# Fitting a nanobody to a viral acyl-CoA N-acyltransferase

A tryptophan sits on a strand of the acyl-CoA N-acyltransferase from Autolykiviridae, offering its broad ring to a binder. The site around it includes hydrophobic strand and helix residues, along with a glutamine that leads into a glycine-rich loop.

Target sequence: MIGLIPWSDKAEAGLIVSAGADMAIIREQVENGIAQLWQYSADTGGGYIVTRIDQAGSGPELVIVLGEGRGLHDVVPQFIEAAQSLNIKSIRTHVKRQGLIRMYARHGFEVDEYVLRWK

Starting nanobody (VHH): EVQLVESGGGLVQPGGSLRLSCAASGRTDGLLMDGWFRQAPGKGRELVASILGSSGSTYYPDSVEGRFTISRDNAKRMVYLQMNSLRAEDTAVYYCAAVLPNEDLPFKVYWGQGTQVTVSS

Predicted starting complex, target first:
Amino acid sequence: MIGLIPWSDKAEAGLIVSAGADMAIIREQVENGIAQLWQYSADTGGGYIVTRIDQAGSGPELVIVLGEGRGLHDVVPQFIEAAQSLNIKSIRTHVKRQGLIRMYARHGFEVDEYVLRWK
Amino acid sequence: EVQLVESGGGLVQPGGSLRLSCAASGRTDGLLMDGWFRQAPGKGRELVASILGSSGSTYYPDSVEGRFTISRDNAKRMVYLQMNSLRAEDTAVYYCAAVLPNEDLPFKVYWGQGTQVTVSS
Repeated sequence: MIGLIPWSDKAEAGLIVSAGADMAIIREQVENGIAQLWQYSADTGGGYIVTRIDQAGSGPELVIVLGEGRGLHDVVPQFIEAAQSLNIKSIRTHVKRQGLIRMYARHGFEVDEYVLRWK
Repeated sequence: EVQLVESGGGLVQPGGSLRLSCAASGRTDGLLMDGWFRQAPGKGRELVASILGSSGSTYYPDSVEGRFTISRDNAKRMVYLQMNSLRAEDTAVYYCAAVLPNEDLPFKVYWGQGTQVTVSS
């Protein structure tokens, strides 16, 4: 089950690991309607997903901004199906952990680019 | 429960212009994107313009870039496609689409019925 929800302290707590230092920006994007916050439940647990649609060079692209919780792999196919129904040609996600890279790879995602940061 | 109705199609000579309109009724809260698609006989439906709900950012494929312009009037709940410098290959049925959040799916696309555009001498 996947449902659109408003931003809340509960959702913020559930995204603390994945959002990290970007929490305030992501909250602002959801509150302004640029991004959408979803709550999901699956047999193995539940969690939260933040998405938005960007205009990429080849047209509209679905961005999975964040995903955190148990059973995330069970709901990724529903977002793929939704993108296909919109005639969206690509889905992009930005992940920090190797476990998420492997999980998305099972759904046909491939590594595209790396972020380099000077400190 | 979102309904879209296109208008403005017709017959036009090569080099001519048309303006398509799409009137939306029903609930449009949380609109993610509006788009115009076209389908020529024997071909698949293709995107020709899109505009994001929040930012207003637009996209056009190379085939129409510089000739077509999508715009939105939120107060009138209208989406427009201005088509200039029309060519025979622009002949198609044109559909407007609106993408909204949905309880049963993350996203749902609402389509209009289509309006015929024919570019012929």

Numbering runs sequentially along each chain and follows no antibody scheme. At the start, the binder's CDR3 covers that tryptophan, Trp38, and the target's helical Phe79, Ala82 and Leu86. CDR2 hydrogen-bonds to target Gln55, while CDR1 meets target Gln36, Ile53 and Pro60. Nothing here has been assayed: all structures and effects on binding are a model's predictions.

## 1. P106F

Binder Pro106, in CDR3, rests against target Trp38, Phe79 and Ala82. With phenylalanine here, the design is predicted to bind better and becomes the running best. The ring keeps Trp38 and Phe79, leaves Ala82, and reaches target Ile2, Ile49 and Gln78. It probably fills hydrophobic space that proline is too small to occupy.

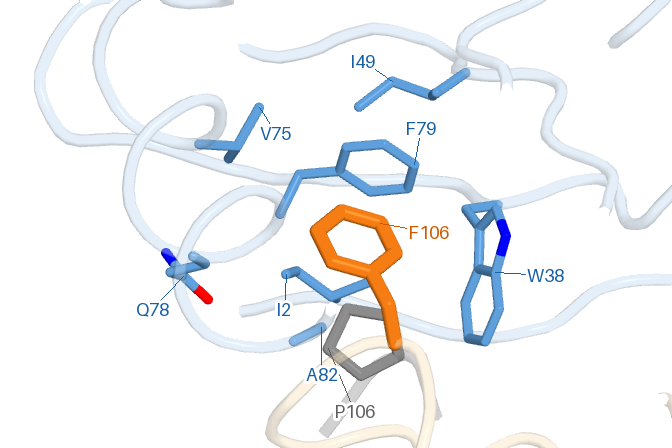
P106F, with the old side chain gray, the new one orange, and target residues including Trp38 and Phe79 blue. Here and below, any dashes link polar atoms that lie close in one sampled model; the text counts only contacts that most of the models share.

## 2. F107L

The binder's neighboring Phe107 touches target Trp38, Leu62, Phe79 and Leu86. Predicted affinity falls with leucine, so Phe107 stays. Leucine reaches only Trp38 and Ala82, which suggests that it leaves this nonpolar patch underfilled.

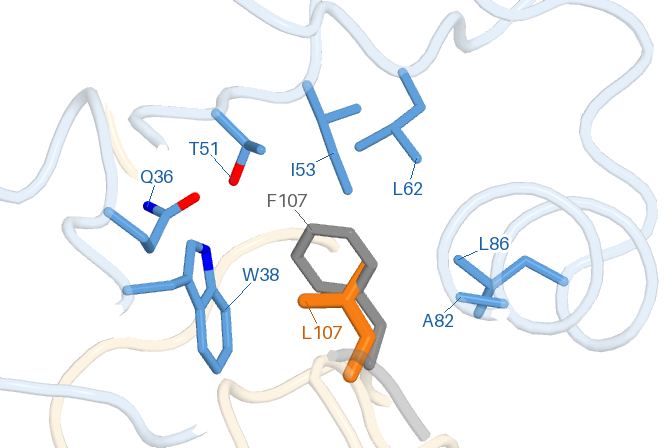
F107L among target Trp38, Leu62, Ala82 and Leu86.

## 3. L32I and T58I

Binder Leu32, in CDR1, lies against target Gln36 and Ile53, while Thr58, in CDR2, only grazes target Gln55. Changing both to isoleucine leaves predicted affinity about the same, and neither mutation is kept. Both positions retain their contacts, consistent with little change in fit.

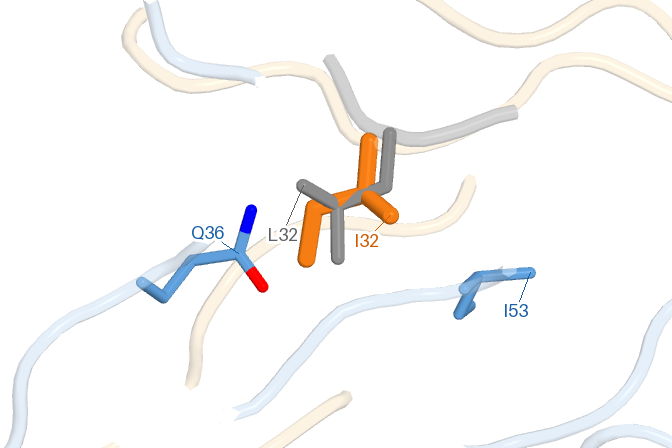
L32I beside target Gln36 and Ile53.

## 4. L52V

Binder Leu52, in CDR2, lies along the target strand at Ile53, Asp54 and Gln55. The valine design is predicted to bind far worse and is dropped. Valine, a carbon shorter, retains only Gln55, so leucine's reach appears important.

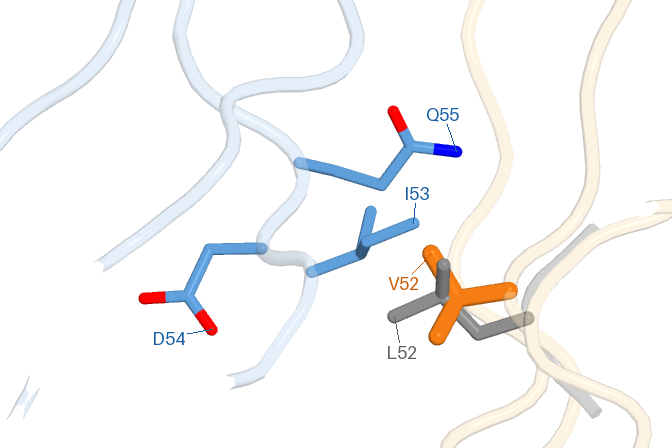
L52V against target Ile53, Asp54 and Gln55.

## 5. I51K and L52I

Isoleucine now replaces binder Leu52 on that same strand, and lysine replaces binder Ile51, which scarcely meets target Gln55. Predicted affinity falls sharply, and the running best stands. Ile52 touches target Ile53 and Gln55 but misses Asp54. Like valine, it branches next to the backbone and may be the wrong shape, although the lysine could also be responsible.

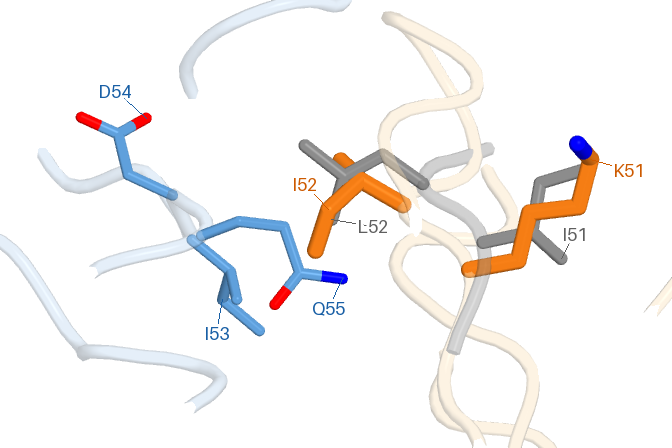
L52I and I51K near target Ile53, Asp54 and Gln55.

## 6. S54A and D104G

Binder Ser54, in CDR2, contacts target Ile34, and Asp104, in CDR3, brushes target Gln78. With alanine and glycine in their places, predicted affinity rises, and both mutations join the running best.

Ala54 sits against target Gly33 and Ile34, while Gly104 makes a backbone-to-backbone hydrogen bond with target Ile2. Glycine's flexibility may permit that pairing, but this design cannot divide the credit between the mutations.

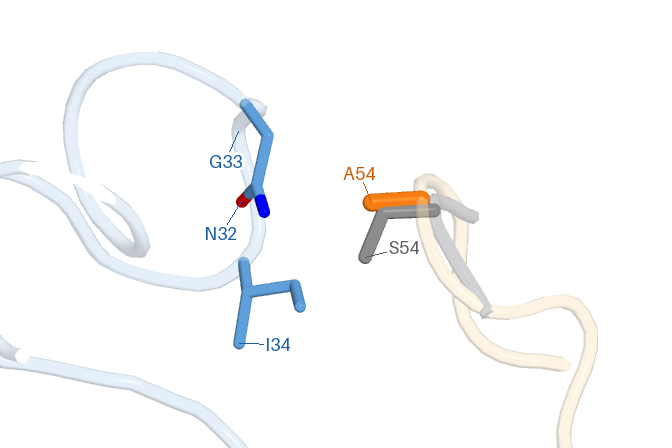
S54A beside target Asn32, Gly33 and Ile34.

## 7. G104Y

Tyrosine replaces binder Gly104, the backbone partner of target Ile2. The design is predicted to bind worse, so glycine remains. The hydrogen bond disappears, and tyrosine merely skims target Gln78, as aspartate did. Both lack the bond, suggesting that it needs a loop conformation most accessible to glycine.

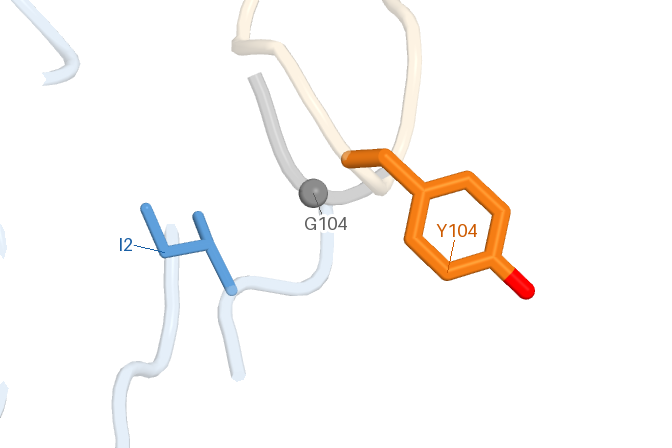
G104Y near target Ile2.

## 8. L32Y

Binder Leu32, still against target Gln36 and Ile53, becomes tyrosine. Predicted affinity falls steeply, and the mutation is discarded. Tyrosine keeps both contacts and even hydrogen-bonds to Gln36, but binder Met33 loses target Ile53 and binder Phe107 loses target Phe79. The bulky ring may crowd the interface, though the contacts alone do not explain so large a loss.

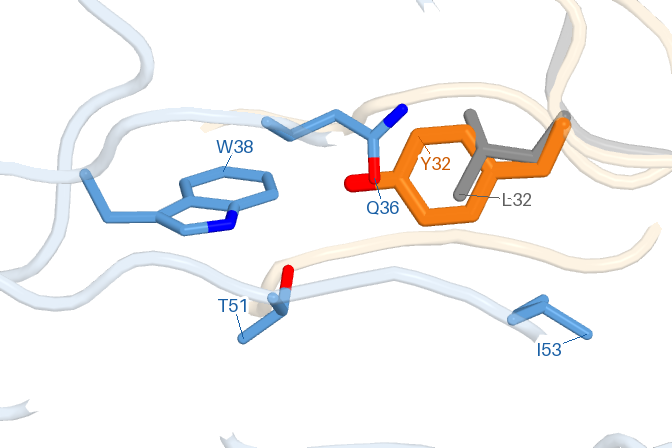
L32Y among target Gln36, Trp38, Thr51 and Ile53.

## 9. L32T

Threonine, small and polar, is the next replacement for binder Leu32 at target Gln36 and Ile53. Predicted binding is essentially unchanged, and the running best keeps leucine. Threonine touches only Ile53, so the Gln36 contact seems dispensable here. Binder Met33 and Phe107 lose the same contacts as in design 8, which points to bulk as tyrosine's likelier problem.

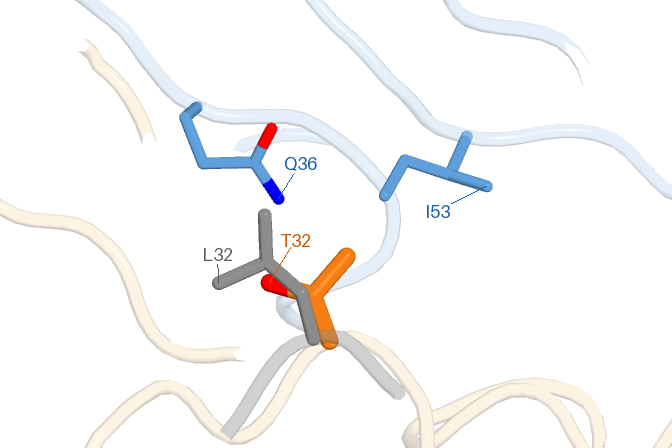
L32T next to target Gln36 and Ile53.

## 10. L32V, P101A and F106P

Binder Leu32 leaves its place at target Gln36 and Ile53 to valine, and CDR3's Pro101, against target Leu4, becomes alanine. Binder Phe106, in the patch around target Trp38, reverts to proline. The combination is predicted to bind worse and is set aside.

Val32 touches target Ile53, and Ala101 meets Trp38. Pro106 gives up target Ile2, Ile49 and Gln78, and binder Gly104 loses its hydrogen bond. Given design 1, the reversion is a likely cause, though the other mutations may contribute.

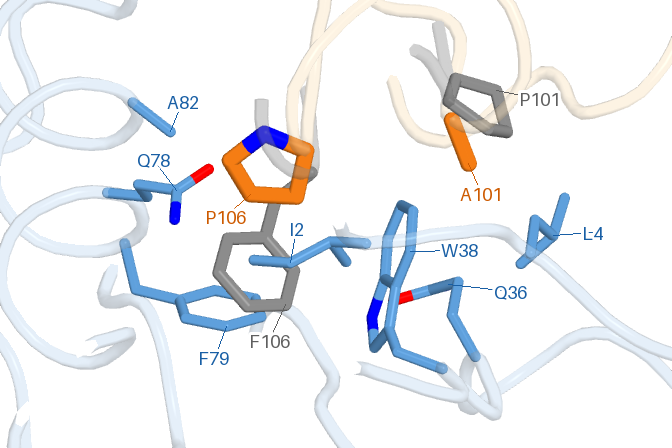
F106P and P101A with target Ile2, Leu4, Trp38 and Phe79.

## 11. L32V, S57D and E103N

Valine again replaces binder Leu32 at target Gln36 and Ile53. CDR2's Ser57, whose backbone bonds to target Gln55, becomes aspartate, and CDR3's Glu103, at the fringe of target Ile2, Gly3 and Leu4, becomes asparagine. Predicted affinity rises, and all three enter the running best.

Asn103 hydrogen-bonds to the backbone of Leu4, Asp57 preserves the Gln55 bond, and Val32 keeps Ile53. An amide can donate a hydrogen bond where a carboxylate cannot, which plausibly helps, but no mutation is tested alone.

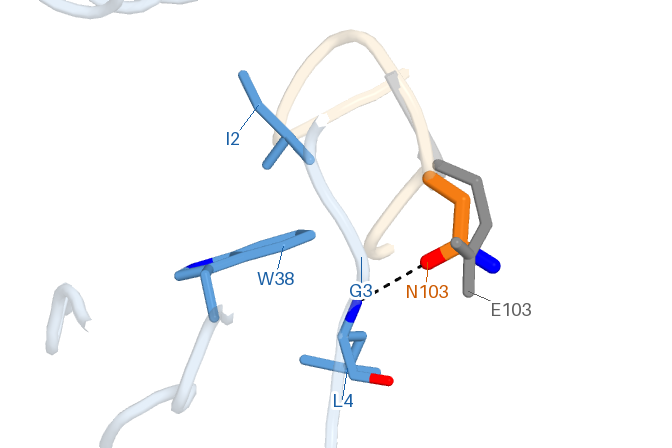
E103N alongside target Ile2, Gly3, Leu4 and Trp38.

## 12. M33N

Binder Met33, in CDR1, leans on target Pro60. With asparagine, the design is predicted to bind much worse, so methionine is retained. Asn33 finds no stable partner on the target, probably being too short and polar to cover the proline ring.

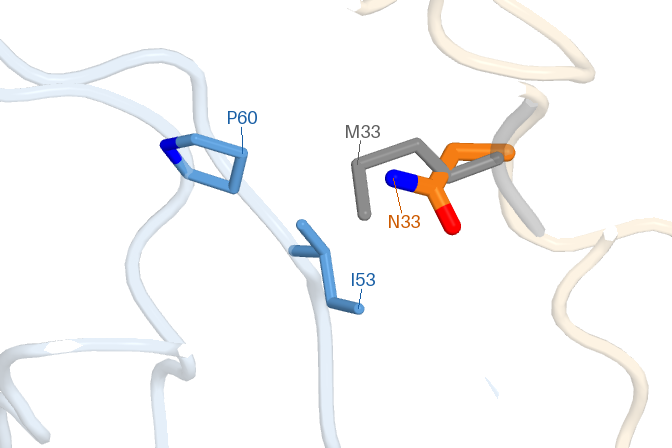
M33N near target Ile53 and Pro60.

## 13. V32K

Binder Val32 contacts target Ile53. Lysine here brings a large fall in predicted affinity, and valine stays. Lys32 leaves Ile53 for target Gln36 and a hydrogen bond to the backbone of Gly33, which binder Ala54 no longer touches. As with tyrosine, a new hydrogen bond apparently cannot make up for an oversized side chain.

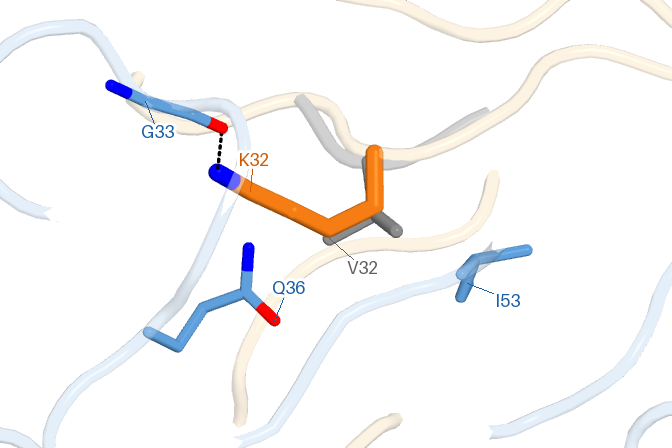
V32K among target Gly33, Gln36 and Ile53.

## 14. I51L and T58I

Binder Ile51 and Thr58, in CDR2, make only glancing contact with target Gln55. With leucine and isoleucine, the design is predicted to bind about as well as the running best, and it is not adopted. Both new residues remain peripheral, which probably explains the indifference.

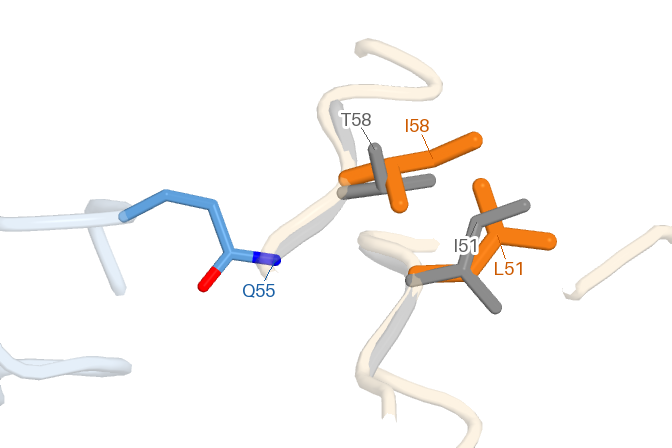
I51L and T58I near target Gln55.

## 15. F107W

Binder Phe107 now contacts target Gln36, Trp38, Leu62 and Leu86. Enlarging it to tryptophan lowers predicted affinity, so phenylalanine is kept. The indole gains target Thr51 and Ala82 but loses Gln36. Since the smaller leucine also fares worse, shape seems to matter more here than added surface.

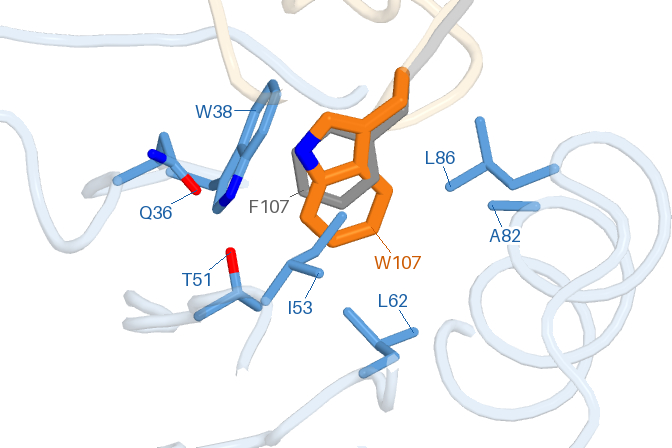
F107W among target Trp38, Thr51, Leu62, Ala82 and Leu86.

## 16. L52V, Y59N and P101E

Binder Leu52, along target Ile53 to Gln55, becomes valine. CDR2's Tyr59, which covers target Gln55, Ser58 and Gly59 and bonds to the Ser58 backbone, becomes asparagine. Binder Pro101, against target Leu4 and Trp38, becomes glutamate. The design is predicted to bind far worse and is rejected.

The nanobody cannot be placed reliably on the target, so no new contacts can be read. L52V is damaging alone, while the share of the other mutations is unknown.

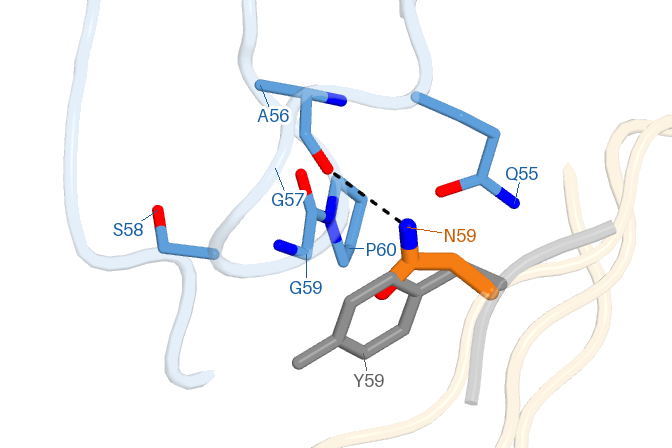
Y59N beside the target segment from Gln55 to Pro60.

## What the target wants from a binder

The overall best is design 11, carrying L32V, S54A, S57D, E103N, D104G and P106F. It is predicted to bind far better than the starting nanobody, and its interface is modelled with confidence.

Final sequence: EVQLVESGGGLVQPGGSLRLSCAASGRTDGLVMDGWFRQAPGKGRELVASILGASGDTYYPDSVEGRFTISRDNAKRMVYLQMNSLRAEDTAVYYCAAVLPNNGLFFKVYWGQGTQVTVSS

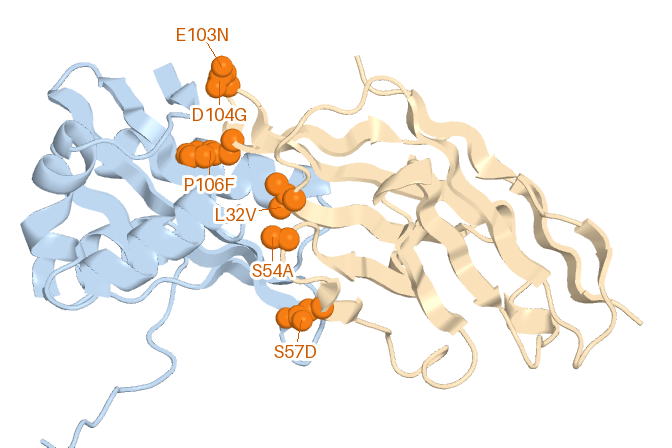
The final complex, with the target pale blue, the binder pale orange, and side chains that differ from the start as orange spheres.

The predictions favor well-fitted aromatic rings around target Trp38: phenylalanine at binder positions 106 and 107, with Pro101 alongside and Val99 and Val109 on target Leu86. They also favor hydrophobic side chains with enough reach, namely binder Leu52 along the target strand and Met33 on target Pro60. Binder position 32 suits a small or medium residue that touches target Ile53.

Hydrogen bonds border this core. Binder Ser50 and the Asp57 backbone engage target Gln55, while binder Tyr59, Asn103 and Gly104 bond to the target's backbone. Ala54, Asp57 and Asn103 are supported only in combination with other mutations.

The predictions argue against tyrosine or lysine at binder position 32, shorter side chains at 33 and 52, a bulky residue at 104, proline at 106, and resizing Phe107. Uncharged swaps at the peripheral positions 51 and 58 offer no predicted gain.